Researcher: The target is an HPt domain-containing protein from Lachnospiraceae: MNEENKKLLLEAGVDLDRTMERFMNNEGLYLKFLKRFPEDPNYAQMKENIENRQYEEAFKNAHTLKGLSGNLGLEPFYQTISALTEQLRNQNLDHLEESMKEAEEVYGMLIQKISRL

The starting minibinder is: MKEFLDKLTPEERKIFEEIFKALDPEEFDEDIDEYLGNFKPIATKEELLELFKAYLKIAKRQLEKQ

Structure prediction before any mutation:
């Protein structure tokens, strides 16, 4: 992995050593899936399901995003999506709007950084 | 998961069988299904097979450390 890509990933909050261990130090395989992260339909679906008050379906979307972001080492997004996952799991909606606003900001910045890889 | 077993080399299949005997089979099956499932929105079946093979090698290394 070149130094420019390493810098972008560190700025995105990726723990490269821990994450690469999950990919057998196959940097090409990691970057391939990382570049496809924006193509995961679960984020858009989660937002639509929340807007439509389909919280059980939104939970399924969030749970998948949490697992994928954790496997890819996307720590800032992983933290925000983890909060959403628990709120949706329990239908504890008091902070849902605030958490969605934070997730949108983190997701937007993440997508921008991935596009520069 | 059974579809992927037919696509393993004899050496990879031996690794799978060693892990399966050494760990709780139900817990191992659940862990690997979750790992692979997280990638389904962005991975092809061929790529899921590659991830399955990688998971097996990681699990074997962990067993050898103990």

Modeller: All structures and binding outcomes here are computed, not measured.

Researcher: In the binder's third helix, F39 rests against target F23, F33, L68 and N71. I'm deciding whether to order F39->A. Is it predicted to bind better or worse than the starting design?

Modeller: Much worse; predicted binding drops sharply, and no reliable bound structure emerges. Alanine removes the whole ring, probably leaving a gap against a largely hydrophobic patch. F39 stays.

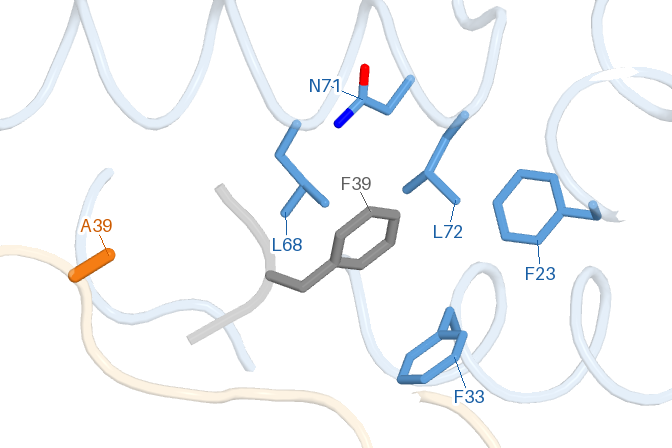
F39->A laid onto the earlier pose, with the old side chain gray, the new one orange, and target F23, F33, L68 and N71 blue. Only one of the repeated predictions is pictured each time, with dashes for its possible hydrogen bonds; the text counts only contacts that most of the models share.

Researcher: On that helix, binder Y35 touches target N71, while E34 has no steady contact. True or false: the variant with E34->T and Y35->N binds less tightly than the starting design.

Modeller: True, it is predicted to bind far less tightly, so neither mutation is kept. Its placement on the target is uncertain. Losing the tyrosine's packing could matter, as could two residues less suited to a helix, but their effects cannot be separated.

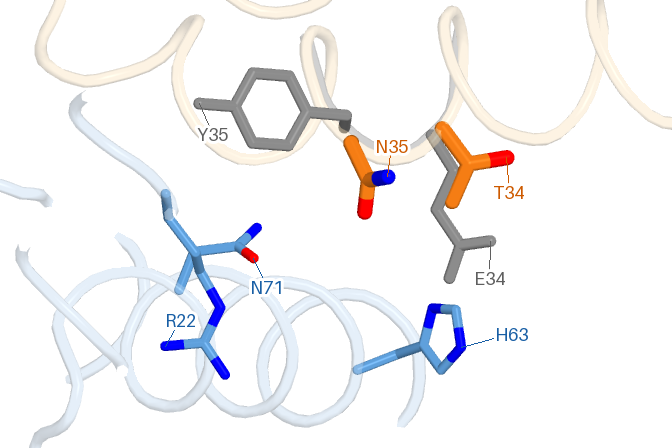
Y35->N and E34->T, with target R22, H63 and N71.

Researcher: Binder I58, in the fourth helix, lies against target R22 and M24. True or false: I58->Y strengthens binding.

Modeller: True, predicted binding improves greatly, making this the best design so far. Tyrosine keeps both contacts and reaches target E21. Elsewhere, binder K65 gains a salt bridge to E21, while binder F39 loses contact with target F23. The larger ring probably covers this edge of the site more fully, offering a flat face to methionine and to the carbon stems of the charged residues.

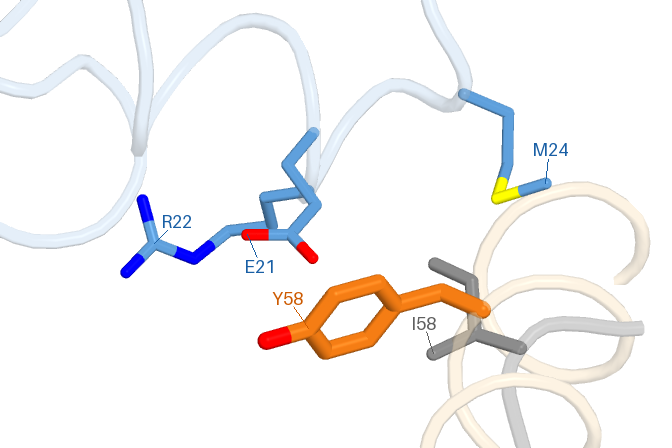
I58->Y, with target E21, R22 and M24.

Researcher: One turn along, binder R61 touches target M24. Would R61->L bind better or worse than the best design so far?

Modeller: Neither; the prediction is about the same, and R61 stays. Leucine also touches M24, which suggests that this contact relies on the side chain's hydrocarbon portion and has little need for a charge.

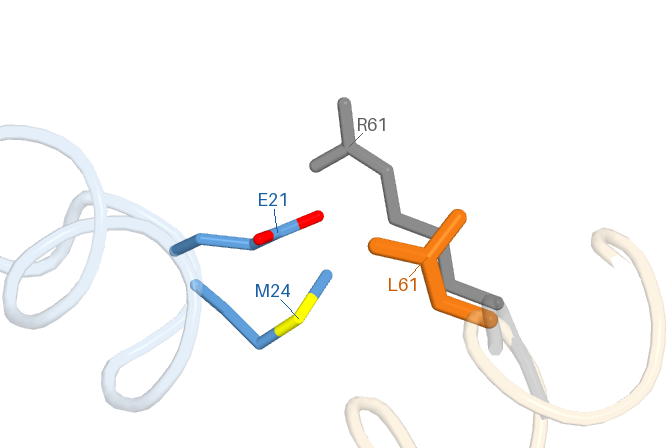
R61->L, with target E21 and M24.

Researcher: A43, in the binder's loop between the third and fourth helices, touches target F33. True or false: A43->F binds less tightly than the best design so far.

Modeller: True, modelled binding is far weaker, so alanine stays. There is no dependable pose to inspect, but a phenyl ring may simply be too bulky where a methyl group already reaches the target.

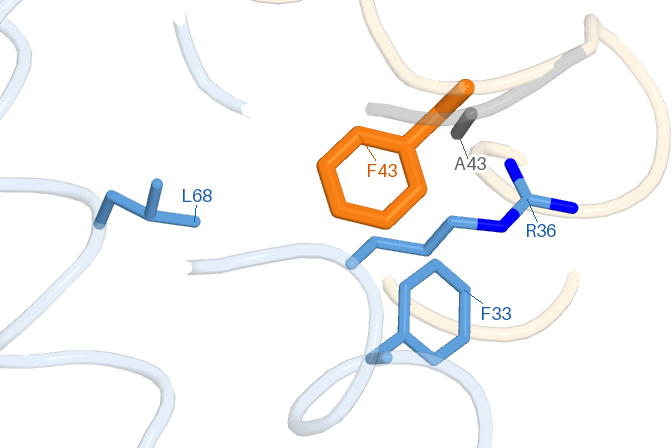
A43->F, with target F33, R36 and L68.

Researcher: Its loop neighbour I42 contacts target F33, R36, D40 and L68, and makes a backbone hydrogen bond to R36. True or false: I42->D strengthens binding.

Modeller: False; predicted binding gets much weaker, with no convincing bound arrangement, and I42 stays. Aspartate would put a negative charge beside hydrophobic residues and target D40. Lost packing, charge repulsion and the cost of shedding water probably outweigh any attraction to R36.

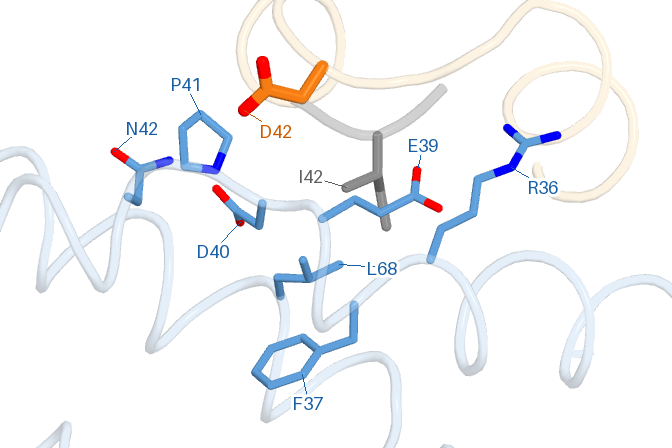
I42->D laid onto the earlier pose, with target R36, F37, D40 and L68.

Researcher: Binder I19, in the second helix, has no steady target contact, and the binder's loop residue P41 touches target D40. Is a variant with I19->L and P41->G better or worse?

Modeller: Better; predicted binding improves, and both mutations join the best design so far. L19 still makes no steady contact, and G41 only grazes target E39, D40 and P41, so the contacts don't explain the gain. Glycine might relax the loop, or leucine might stabilize its helix, but neither can be credited alone.

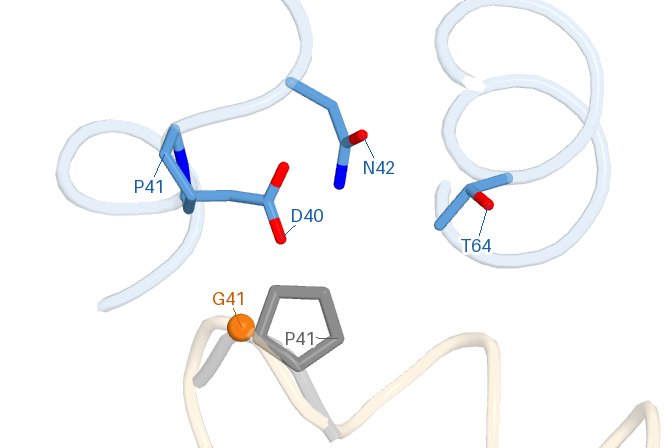
Binder P41->G, with target D40, P41, N42 and T64.

Researcher: Binder N38, in the third helix, sits against target G67 and L68. True or false: N38->Y binds less tightly than the best design so far.

Modeller: False; computed binding is roughly equal, and N38 stays. Tyrosine preserves both contacts and adds target H63. There seems to be room for a ring here, although the extra contact brings no evident benefit.

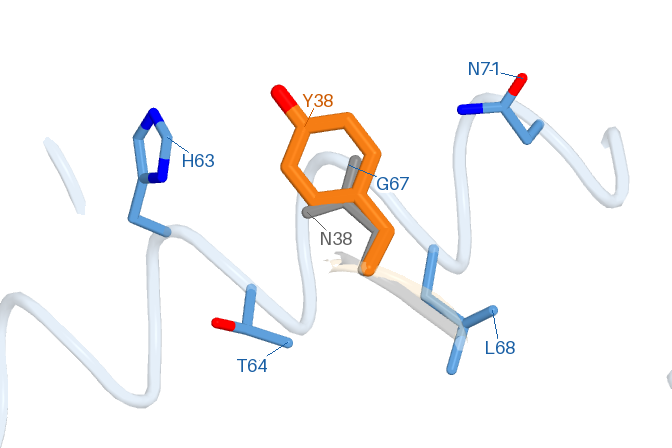
N38->Y, with target H63, G67 and L68.

Researcher: Back in the loop, binder I42 touches target F33, R36, D40 and L68. True or false: I42->L strengthens binding.

Modeller: False; predicted binding gets weaker, so isoleucine stays. Leucine retains the backbone hydrogen bond to R36 and most of the packing, but trades target F33 for F37. Binder L51 also picks up target L29. Since the two side chains are the same size, isoleucine's branch close to the backbone probably fits this spot better.

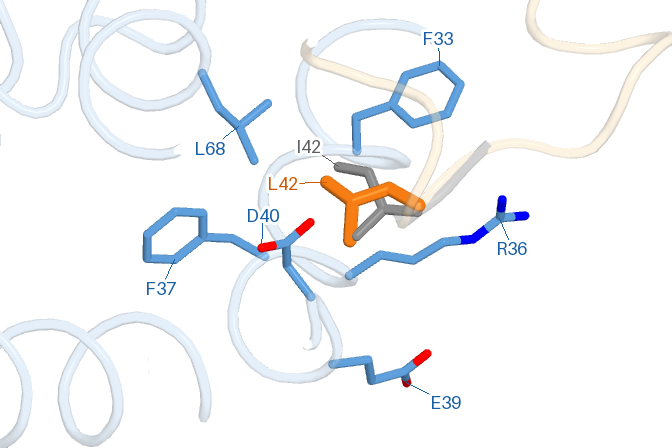
I42->L, with target F33, R36, F37, D40 and L68.

Researcher: N38->G removes the binder side chain lying against target G67 and L68. If I order it, should I expect better or worse binding?

Modeller: Much worse; predicted binding falls steeply, and N38 stays. Glycine only brushes target T64, G67, L68 and N71. Binder Y35 gains a backbone hydrogen bond to N71, and binder F39 regains target F23, without making up the loss. Glycine probably sacrifices useful packing, and its flexibility may also loosen the helix.

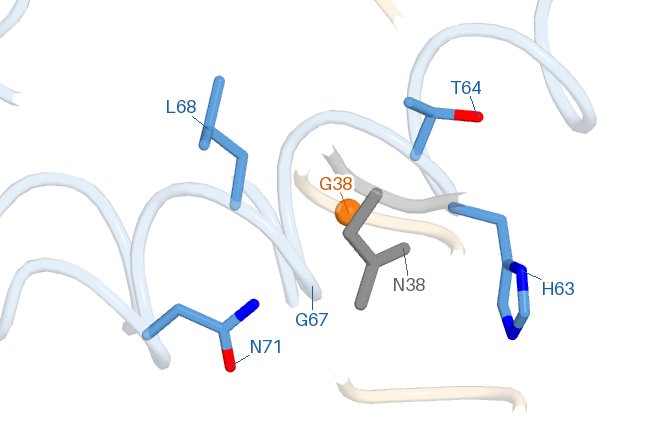
N38->G, with target T64, G67, L68 and N71.

Researcher: Binder F39 currently contacts target F33, L68 and N71. True or false: F39->H binds less tightly than the best design so far.

Modeller: True, it is expected to bind far less tightly, and it cannot be placed reliably on the target. F39 stays. Histidine offers a ring, but a smaller, more polar one. Together with the alanine variant, this suggests that the patch needs both bulk and hydrophobicity.

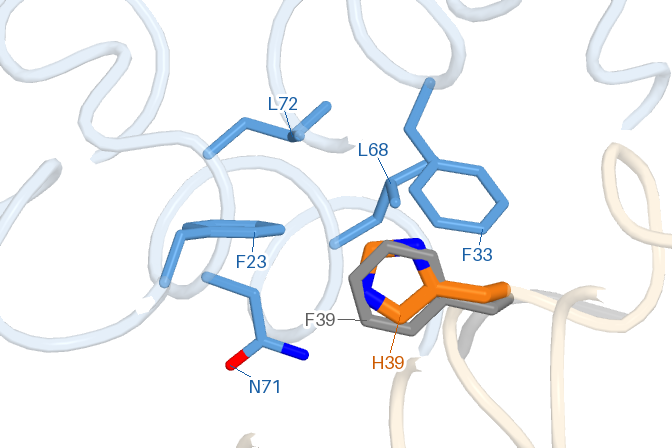
F39->H, with target F23, F33, L68 and N71.

Researcher: Binder R61 leans on target M24. True or false: R61->K strengthens binding.

Modeller: False; predicted binding is essentially unchanged, so R61 stays. Lysine still touches M24, though binder K57 loses its contact with that residue. Arginine, leucine and lysine all seem to supply enough hydrocarbon for the methionine to rest on.

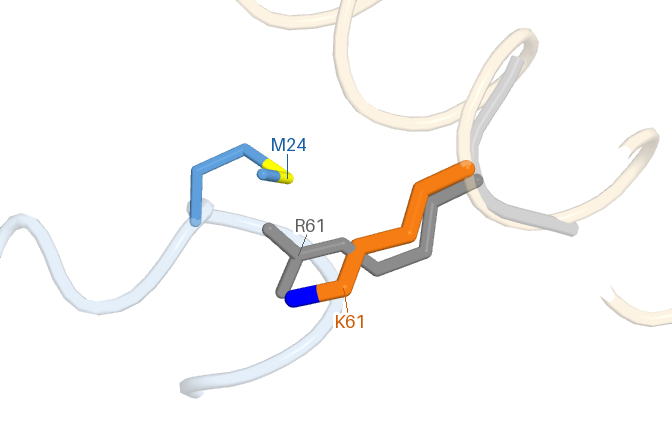
R61->K, with target M24.

Researcher: In the fourth helix, binder E47 forms salt bridges with target K32 and R36 and touches F33. Does E47->L bind better or worse than the best design so far?

Modeller: Worse; modelled binding drops a long way, and E47 stays. Leucine touches K32 and F33 but cannot form either bridge. Binder L51 and Y55 gain target L29 and M24, respectively, while binder N38, K57 and Y58 lose target L68, M24 and E21. The likeliest cause is that two positive target residues lose their shared negative partner.

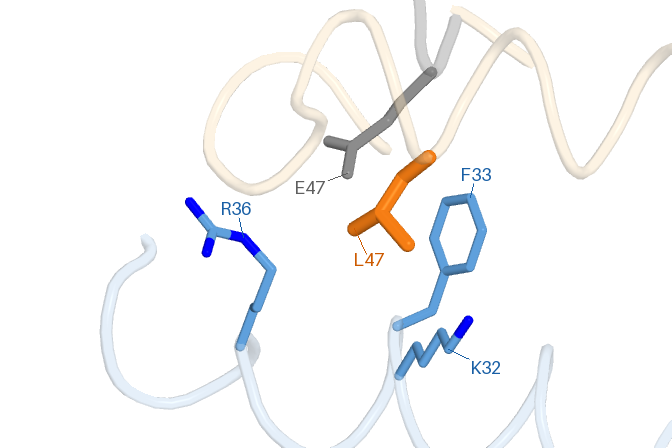
E47->L, with target K32, F33 and R36.

Researcher: I42->F puts a ring where the binder's isoleucine meets target F33, R36, D40 and L68. True or false: this variant binds less tightly.

Modeller: True, far less tightly in the prediction, so I42 stays. Phenylalanine keeps the backbone hydrogen bond but loses D40, and the binder shifts. Its Y35 leaves target N71 for M24 and the backbone of R22, while its N38 leaves target G67 and L68 for a backbone hydrogen bond to N71. The ring appears too large to fit without displacing the third helix.

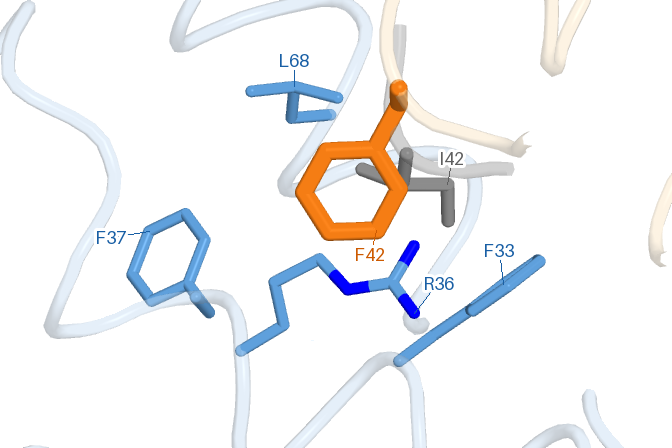
I42->F with the old binder laid onto the new pose, showing target F33, R36, F37 and L68.

Researcher: Near the end of the fourth helix, binder K65 forms a salt bridge with target E21. True or false: K65->R strengthens binding.

Modeller: False; computed binding is essentially unchanged, and K65 stays. Arginine makes the same bridge, so either positive group seems to serve.

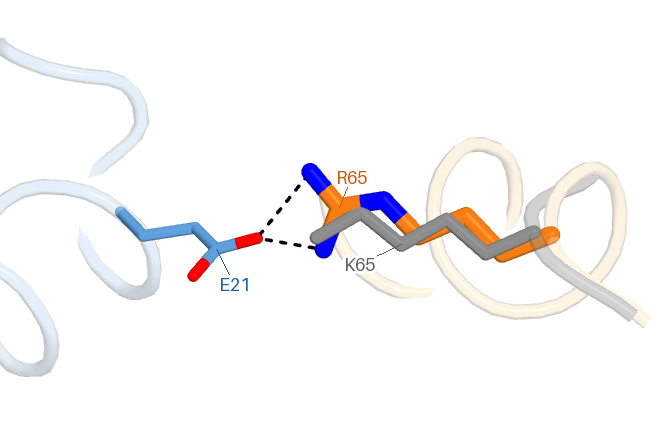
K65->R, with target E21.

Researcher: Binder A54, midway along that helix, only skims target M24 and L29. I'm considering ordering A54->V. Is it better or worse than the best design so far?

Modeller: Better; predicted binding improves, and V54 is carried forward. Valine settles against target F23. Its two extra methyl groups probably fill space that alanine leaves open beside this hydrophobic ring.

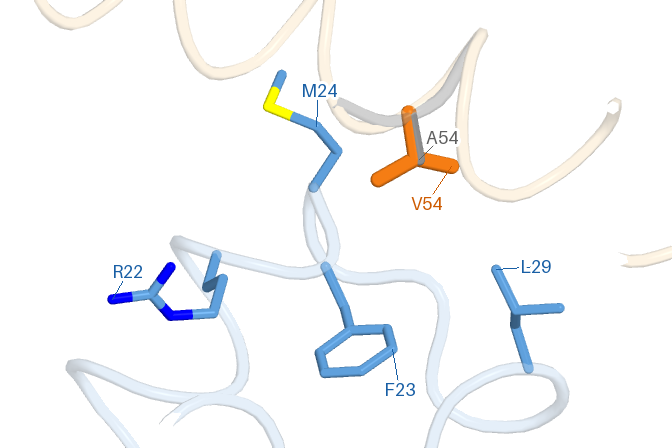
A54->V, with target F23, M24 and L29.

Researcher: Binder N38 still rests on target G67 and L68. True or false: N38->D binds less tightly than the best design so far.

Modeller: False; predicted binding is roughly equal, and N38 stays. Aspartate holds both contacts. With asparagine, aspartate and tyrosine faring alike and glycine far worse, having a side chain here seems to matter more than its exact chemistry.

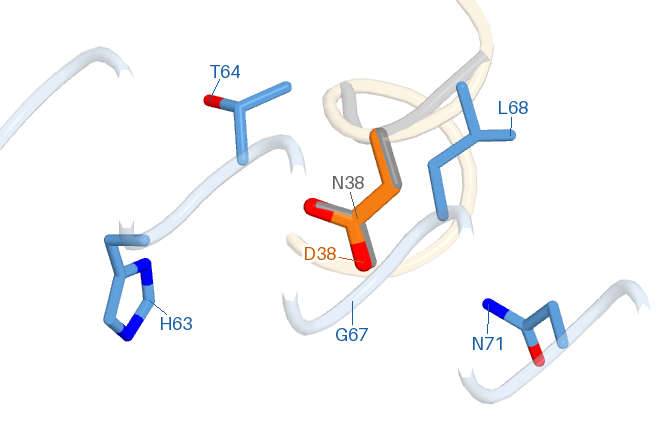
N38->D, with target H63, T64, G67 and L68.

Researcher: Which design is best overall?

Modeller: The one carrying I19->L, P41->G, A54->V and I58->Y. It is predicted to bind far better than the starting design, with a confidently modelled interface. Its sequence is: MKEFLDKLTPEERKIFEELFKALDPEEFDEDIDEYLGNFKGIATKEELLELFKVYLKYAKRQLEKQ

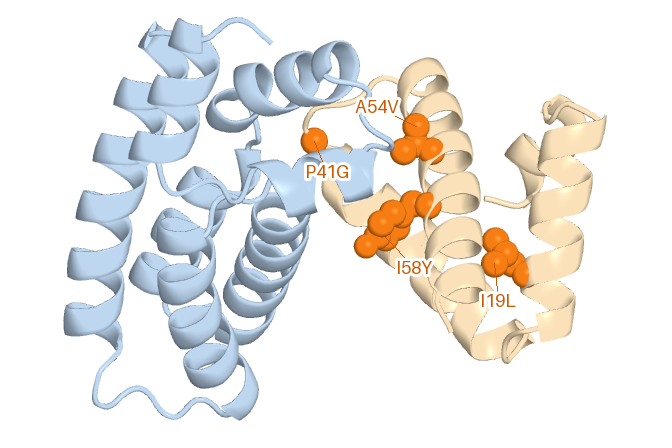
The final complex, with the target pale blue, the binder pale orange, and side chains that differ from the start as orange spheres.

Researcher: What does this target want from a binder?

Modeller: The predictions favor a closely fitted hydrophobic centre. That means phenylalanine at binder position 39, against target F23, F33, L68 and N71, and isoleucine at 42, against target F33 and L68, with a backbone hydrogen bond to R36. Beside them, they favor a small residue at 43 and glutamate at 47 to pair with target K32 and R36.

Along the fourth helix, predicted binding benefits from valine at 54 against target F23 and tyrosine at 58 across target E21, R22 and M24. In the final model, binder E50 also pairs with target K32, and binder Q62 hydrogen-bonds to target E21. Binder positions 38 and 61 accept several side chains, and 65 takes lysine or arginine. The binder's L19 and G41 are supported only as a pair, as is keeping E34 and Y35.

The predictions argue against a small or polar residue at binder position 39, a charged, bulkier or differently branched one at 42, a large ring at 43, glycine at 38, and trading the charge at 47 for hydrophobic packing.